How does a small protein grip a surface where oily side chains lie among positive charges? The site on this gammaproteobacterial 6-phosphogluconolactonase mixes tryptophan, isoleucine and valine with lysine and arginine, so a binder has to cover nonpolar groups without leaving a charge buried and unpaired.

The target sequence: MSWEINEYPDNQTLIKSLSSRIEELLRQRIADNGHASMAVSGGSTPAALYNALAEIDLPWSDVIVSLVDERWVDEDHPDSNAALVRRALIKDFASTARLVSMKTCAIDAFAGQLKLHRWLSAIILPLDLVLLGMGNDGHTASLFPHAEGLSEALDTSDPAVCRAIRPANMAVTRMSLSLRTLLGAGHRMIYIVGENKLKTLQAALQPGSVTDMPVRAILHNATVHTDIFYAPD

The starting design, an 83-residue minibinder: MRSAREIMEEIVPRMDLEDAEEYAPRVPSESLFRALRAIAAHLKGGGEDEESFEKVVEAYEEFQEEVGAEEAERILRVAWGLD

Computed backbone of the complex, before any changes:
Amino acid sequence: MSWEINEYPDNQTLIKSLSSRIEELLRQRIADNGHASMAVSGGSTPAALYNALAEIDLPWSDVIVSLVDERWVDEDHPDSNAALVRRALIKDFASTARLVSMKTCAIDAFAGQLKLHRWLSAIILPLDLVLLGMGNDGHTASLFPHAEGLSEALDTSDPAVCRAIRPANMAVTRMSLSLRTLLGAGHRMIYIVGENKLKTLQAALQPGSVTDMPVRAILHNATVHTDIFYAPD
Amino acid sequence: MRSAREIMEEIVPRMDLEDAEEYAPRVPSESLFRALRAIAAHLKGGGEDEESFEKVVEAYEEFQEEVGAEEAERILRVAWGLD
């Protein structure tokens, strides 16, 4: 199994290093294939990273940006990951990057997952990079512990690119990239900040139930490598 | 090698207006966006107007020039679940 933890004294130093790593990757993929495709997370932690990426002079018109997960809310809702990424990343030099969103007109994510799978399959694959977070409960993307839809999303024999999830005690459904899609990306990066996140990561690195801590499905995978970027603050 | 018109004559009748309208603003390619908009306009008009179909063919040709003829057809077939 293969993972590497890159520890930094603070988030500012981490962002400088991580944004440089992402820049190098995107330039190489554009040089090799004429385009690059990356899926990114929402949340307050990566917003500063997205602001830093937007200031990098890349051929962003050759970059497709998609999401690792989305709350099933309209894109003007404050909880929308698409709204955050558009506001924080799709600006400055990166204004020409092409954002692929996940929210459709379906009444919930379960109703929308088949058609979205088809569109994501056609447009975002192969992914060169997935940029993930991790919750204090060990979830990544919207792969929440014990959630409705989780076993389907974790089933790598299923070719679905995305699967709907209903986290416990939550009314709003979510769309997540499937585990198969996350593992199939060229590079996987996990970006976490805070000592509580480090404690959760340390627990997830121990053997244990994937259903209890779904990030384990990535961390303990025998055939892929994952880079972890951690700062205490 | 099939022409853009021949491809559109096969594929467009198997598409529906609601899907074309829903997915057009979600695609990252400007030429694909324009092709889906032209398809939606054609279908909204009943799907039999030759003038609007010519616009579909022209927009699709631009998409083919962007990504290549085989890739353009693959994208639409995968997205619409067509063999």

Nothing here is measured: structures and outcomes alike are computed predictions. The binder meets the target's K115–I123 helix and nearby residues mainly through helix 2, the loop after it, and helix 5. Each step makes one or more swaps in the best binder so far, called the template.

Step 1 is Y23→I + P28→D + E30→H. Y23 lies against target K115 and W119, while E30 grazes target R98. P28 nestles among target I64, R98, V100 and I123, with a backbone hydrogen bond to R98. Scoring these swaps suggests poorer binding, so the template stays. No reliable pose emerges. Aspartate in a largely nonpolar spot is a plausible cost, though any of the swaps could contribute.

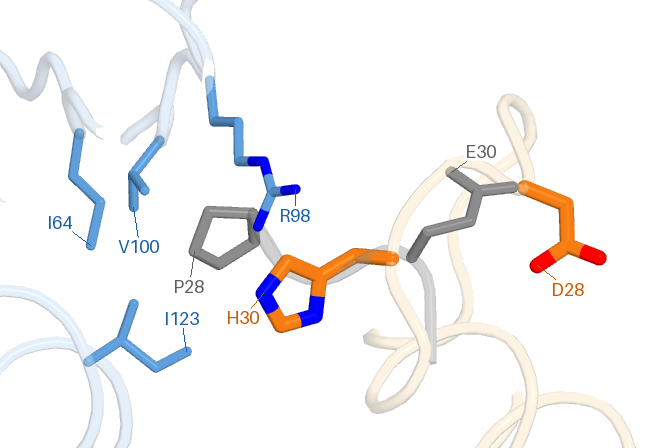
P28→D + E30→H laid onto the earlier design's pose, with old side chains gray, new ones orange, and target I64, R98, V100 and I123 blue. These views use one predicted model apiece and draw its polar contacts as dashes; the description keeps to bonds found in a majority of the models.

Step 2 is S29→E, at a loop serine that just brushes target R98. Built from the template, this variant is predicted to be the weaker binder and is dropped. Its placement is uncertain. Glutamate near arginine might be expected to form a salt bridge, and the contacts do not explain the loss.

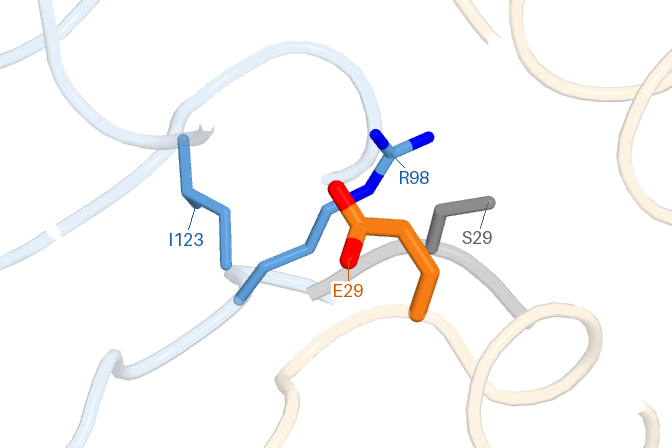
S29→E beside target R98 and I123.

Step 3 is I11→L + Y23→F. I11, in helix 1, has no lasting target contact; Y23, in helix 2, rests on target K115 and W119. Following these swaps, the modelled complex shows greatly improved binding, and the variant becomes the template. F23 keeps both contacts and adds target T104, while L11 stays off the interface. Without its hydroxyl, the ring is probably easier to bury, but an indirect contribution from L11 cannot be excluded.

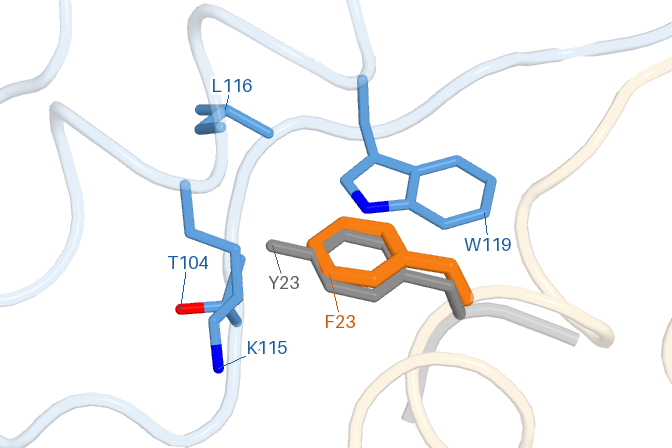
Y23→F among target T104, K115, L116 and W119.

Step 4 is M8→F + F23→L + S31→A. Only F23 steadily touches the target, at T104, K115 and W119. Scoring suggests poorer binding, and the swaps are discarded. L23 retains only W119. Binder D19, E22 and R26 gain contact with that tryptophan as L36 and A79 lose it. Leucine may fill the space less well than a flat ring, although it is not tested alone.

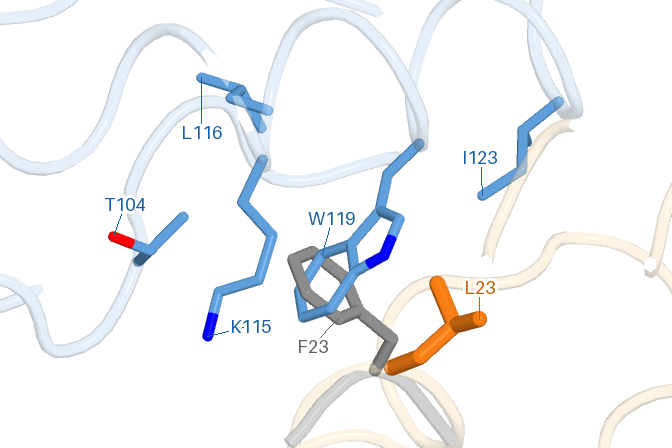
F23→L with target T104, K115, W119 and I123.

Step 5 is R26→Q + L32→F + R74→G. R26 forms a salt bridge with target E75 and a hydrogen bond to the backbone of target K103. L32 skims target I123, and R74 bonds to the backbone of target A122. The variant is computed to bind more weakly than the template, which stands. Q26 bonds instead to the backbone of target S101, F32 grazes target A122, and G74 makes no steady contact. The arginines' polar links seem to be lost without adequate replacement, and glycine may loosen helix 5.

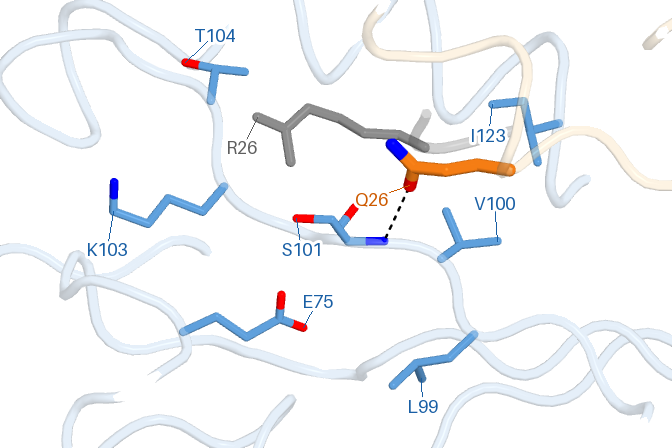
R26→Q near target E75, S101 and K103.

Step 6 is R26→A + A79→V + W80→D. R26 links to target E75 and K103. In helix 5, A79 and W80 lean on target W119, and the A79 backbone bonds to target R118. After these swaps, predicted binding is severely impaired, and none is kept. No dependable pose is found. Shortening R26 while putting a charge near the target's tryptophan could weaken the hold of both helices.

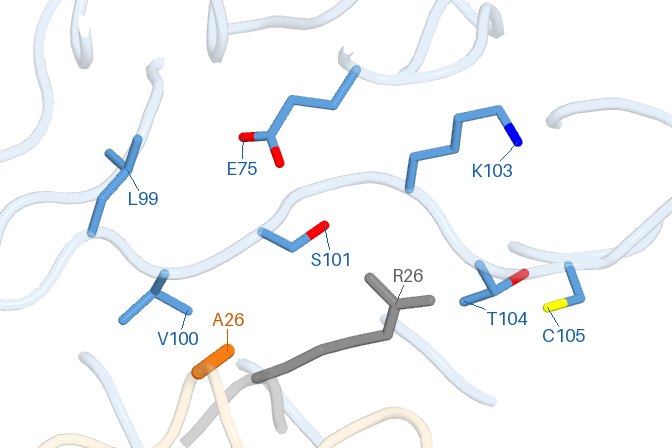
R26→A near target E75, K103 and T104.

Step 7 is P28→L + R74→M. P28 sits against target I64, R98, V100 and I123, and R74 bonds to the backbone of target A122. Scoring the pair suggests much poorer binding, so it is set aside. The binder cannot be placed with confidence. Leucine lacks the ring by which proline restrains a loop, and methionine cannot donate arginine's hydrogen bond; either could matter.

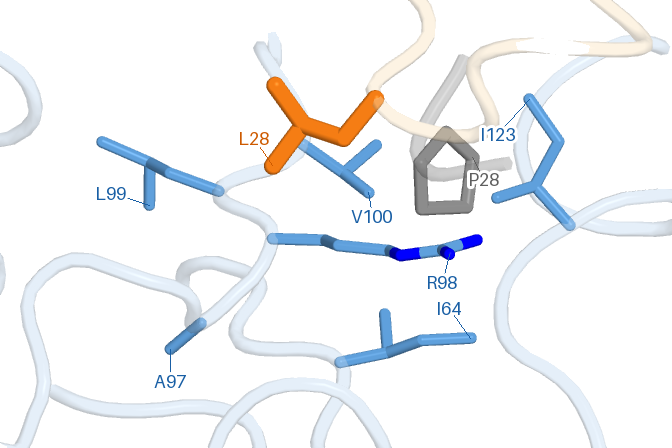
P28→L among target I64, R98, V100 and I123.

Step 8 is V27→I, at a loop residue resting on target W119. This variant is predicted to be by far the weaker binder, and valine stays. I27 keeps W119 and also reaches target I123, so lost contacts are not the explanation. Perhaps the extra carbon crowds the loop: touching more need not mean fitting better.

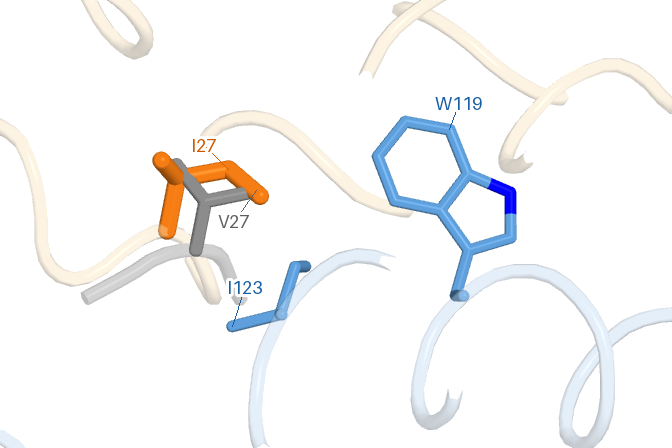
V27→I beside target W119 and I123.

Step 9 is P28→W, replacing the proline that meets target I64, R98, V100 and I123. Following the swap, the modelled complex shows impaired binding, and the template is retained. W28 loses V100 but keeps the other contacts and adds a hydrogen bond to the backbone of target I123. Since this swap stands alone, it suggests that proline's compact, rigid shape is worth more than the new bond.

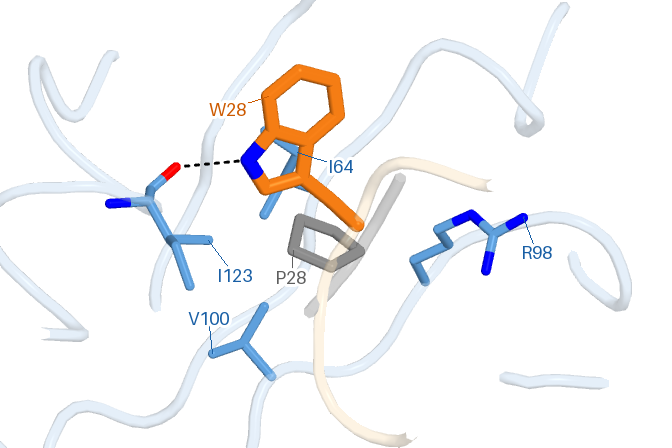
P28→W among target I64, R98, V100 and I123.

Step 10 is R26→L + P28→L + G81→Y. R26 holds target E75 and K103, P28 occupies the patch around target I64, and G81 lightly touches target R118. Scoring points to much poorer binding, and the set is dropped. No trustworthy pose results. Losing proline is again a likely cost, so this says little about leucine at position 26.

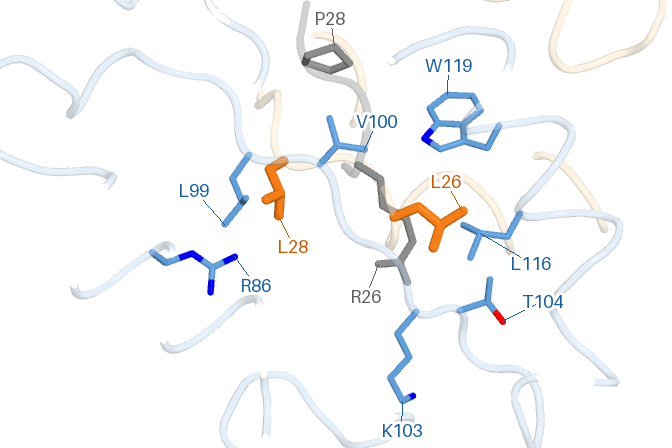
R26→L + P28→L with target V100, K103 and W119.

Step 11 is R26→M, replacing the arginine that pairs with target E75 and bonds to the target's K103 backbone. The variant is predicted to be much the stronger binder and becomes the template. M26 lies against target S101 and W119. Binder D19 and E22 also gain W119 as L36 and A79 leave it, and F23 trades target K115 for I123. A flexible, nonpolar side chain apparently lets helix 2 settle around the tryptophan, outweighing polar bonds that must compete with water.

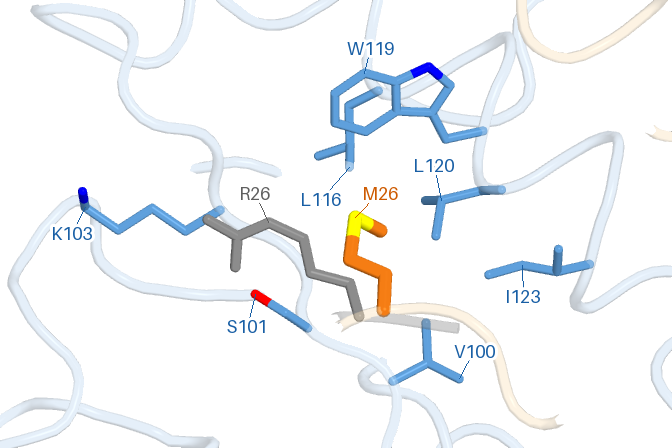
R26→M with target S101, K103, W119 and I123.

Step 12 is F23→V + I75→Y. F23 now covers target W119 and I123, while binder I75 just reaches target A122. With both swaps, computed binding is sharply impaired, and neither is carried forward. The pose is unresolved. Valine may be too short to replace the ring, or tyrosine too bulky for its place in helix 5.

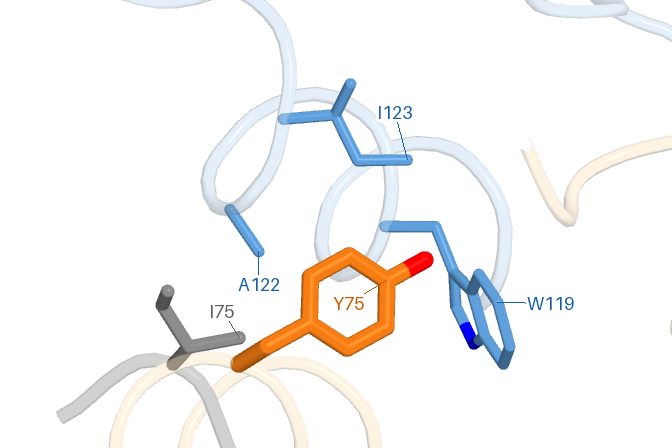
I75→Y near target W119, A122 and I123.

Step 13 is F23→Y + V78→W. F23 contacts target W119 and I123, and V78 sits on target S121 and A122. Scoring suggests far poorer binding, leaving the template unchanged. No convincing pose appears. The restored hydroxyl may be costly to bury, and tryptophan may not fit so close to the target helix.

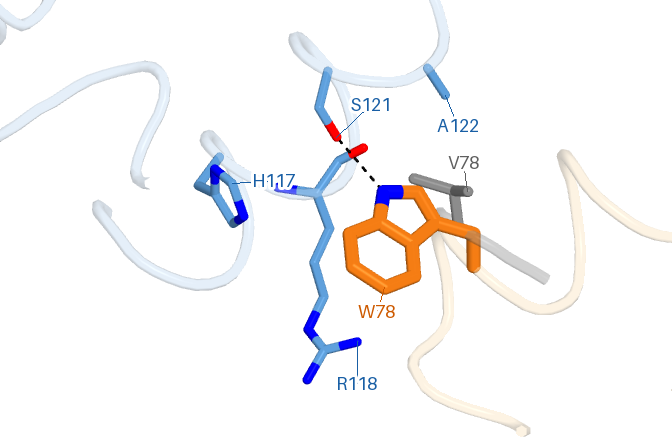
V78→W beside target R118, S121 and A122.

Step 14 is L17→Q + E30→K + W80→F. L17 and E30 have no steady target contact in this template, and W80 only brushes target R118. The variant is expected to be the stronger binder and takes over as template. Q17 and K30 remain off the interface, F80 still brushes R118, and binder M26 loses target S101. These contacts do not explain the gain, and no single swap can claim it.

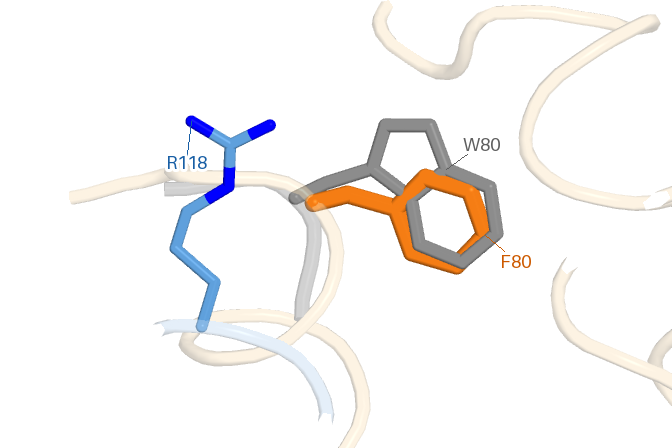
W80→F beside target R118.

Step 15 is V78→P, at the helix 5 valine lying on target S121 and A122. Following this swap, the complex shows greatly impaired binding in the prediction, so valine remains. P78 merely grazes target R118, and binder D19 loses target W119. Proline lacks the amide hydrogen that a helix uses, and probably distorts this segment.

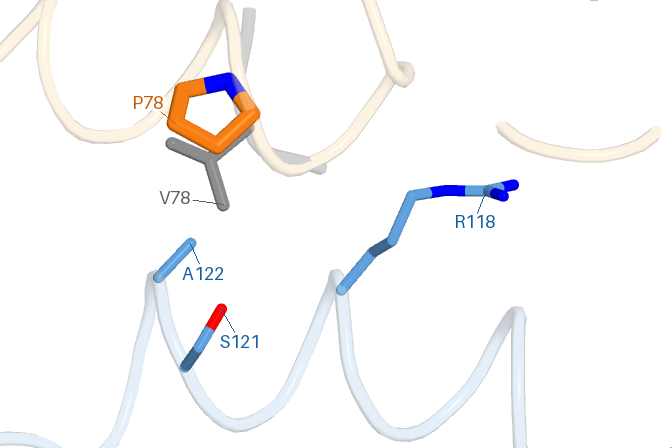
V78→P with target R118, S121 and A122.

Step 16 is P28→K + K30→E + L32→A. P28 meets target I64, R98 and I123, K30 has no regular target partner, and L32 skims I123. Scoring suggests poorer binding, and the swaps are not kept. K28 retains only I64, losing the backbone bond to R98, while E30 and A32 make no steady contact. Binder M26 gains target I123 and R74 bonds to target A122, seemingly too little to offset the loop's losses.

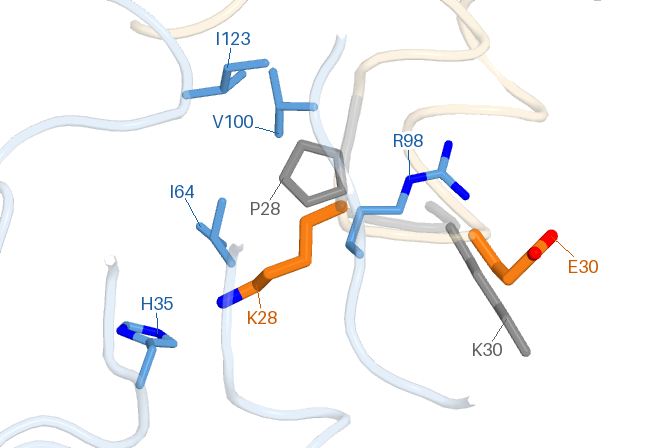
P28→K + K30→E near target I64, R98 and I123.

The best design overall is the template from step 14, carrying I11→L + L17→Q + Y23→F + R26→M + E30→K + W80→F. It is predicted to bind far better than the start, with a confidently modelled interface.

Its sequence: MRSAREIMEELVPRMDQEDAEEFAPMVPSKSLFRALRAIAAHLKGGGEDEESFEKVVEAYEEFQEEVGAEEAERILRVAFGLD

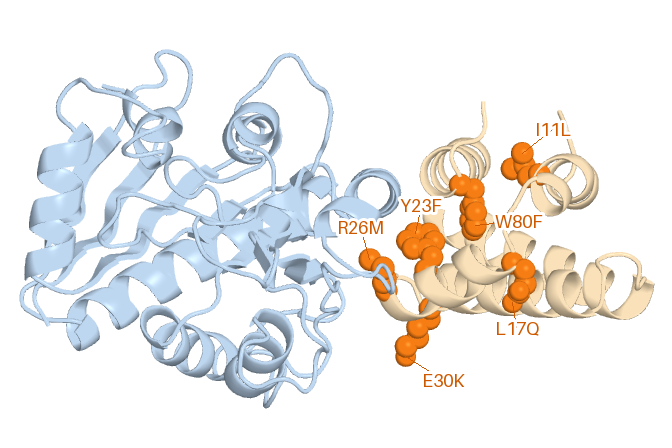
The whole final complex, with the target pale blue, the binder pale orange, and side chains that differ from the start as orange spheres.

The predictions favor a binder that surrounds target W119 with helix 2. Phenylalanine suits binder position 23, covering target W119 and I123, and methionine suits position 26, the only gain traced to a single swap. Binder D19 and E22, never varied, also touch W119 and form salt bridges with target K115, while E22 bonds to the backbone of target C105.

In the binder's loop, the predictions favor compact nonpolar residues: V27 against target I123, and P28 against target I64, R98 and I123, its backbone bonded to R98. In helix 5, they favor small side chains, with V78 on target S121 and A122 and the A79 backbone bonded to target W119.

The clearest things to avoid, each predicted to weaken binding alone, are isoleucine at binder position 27, tryptophan at 28, glutamate at 29 and proline at 78. Combined swaps also argue, less directly, against other replacements for P28, aliphatic side chains at 23 and a bulky ring at 78.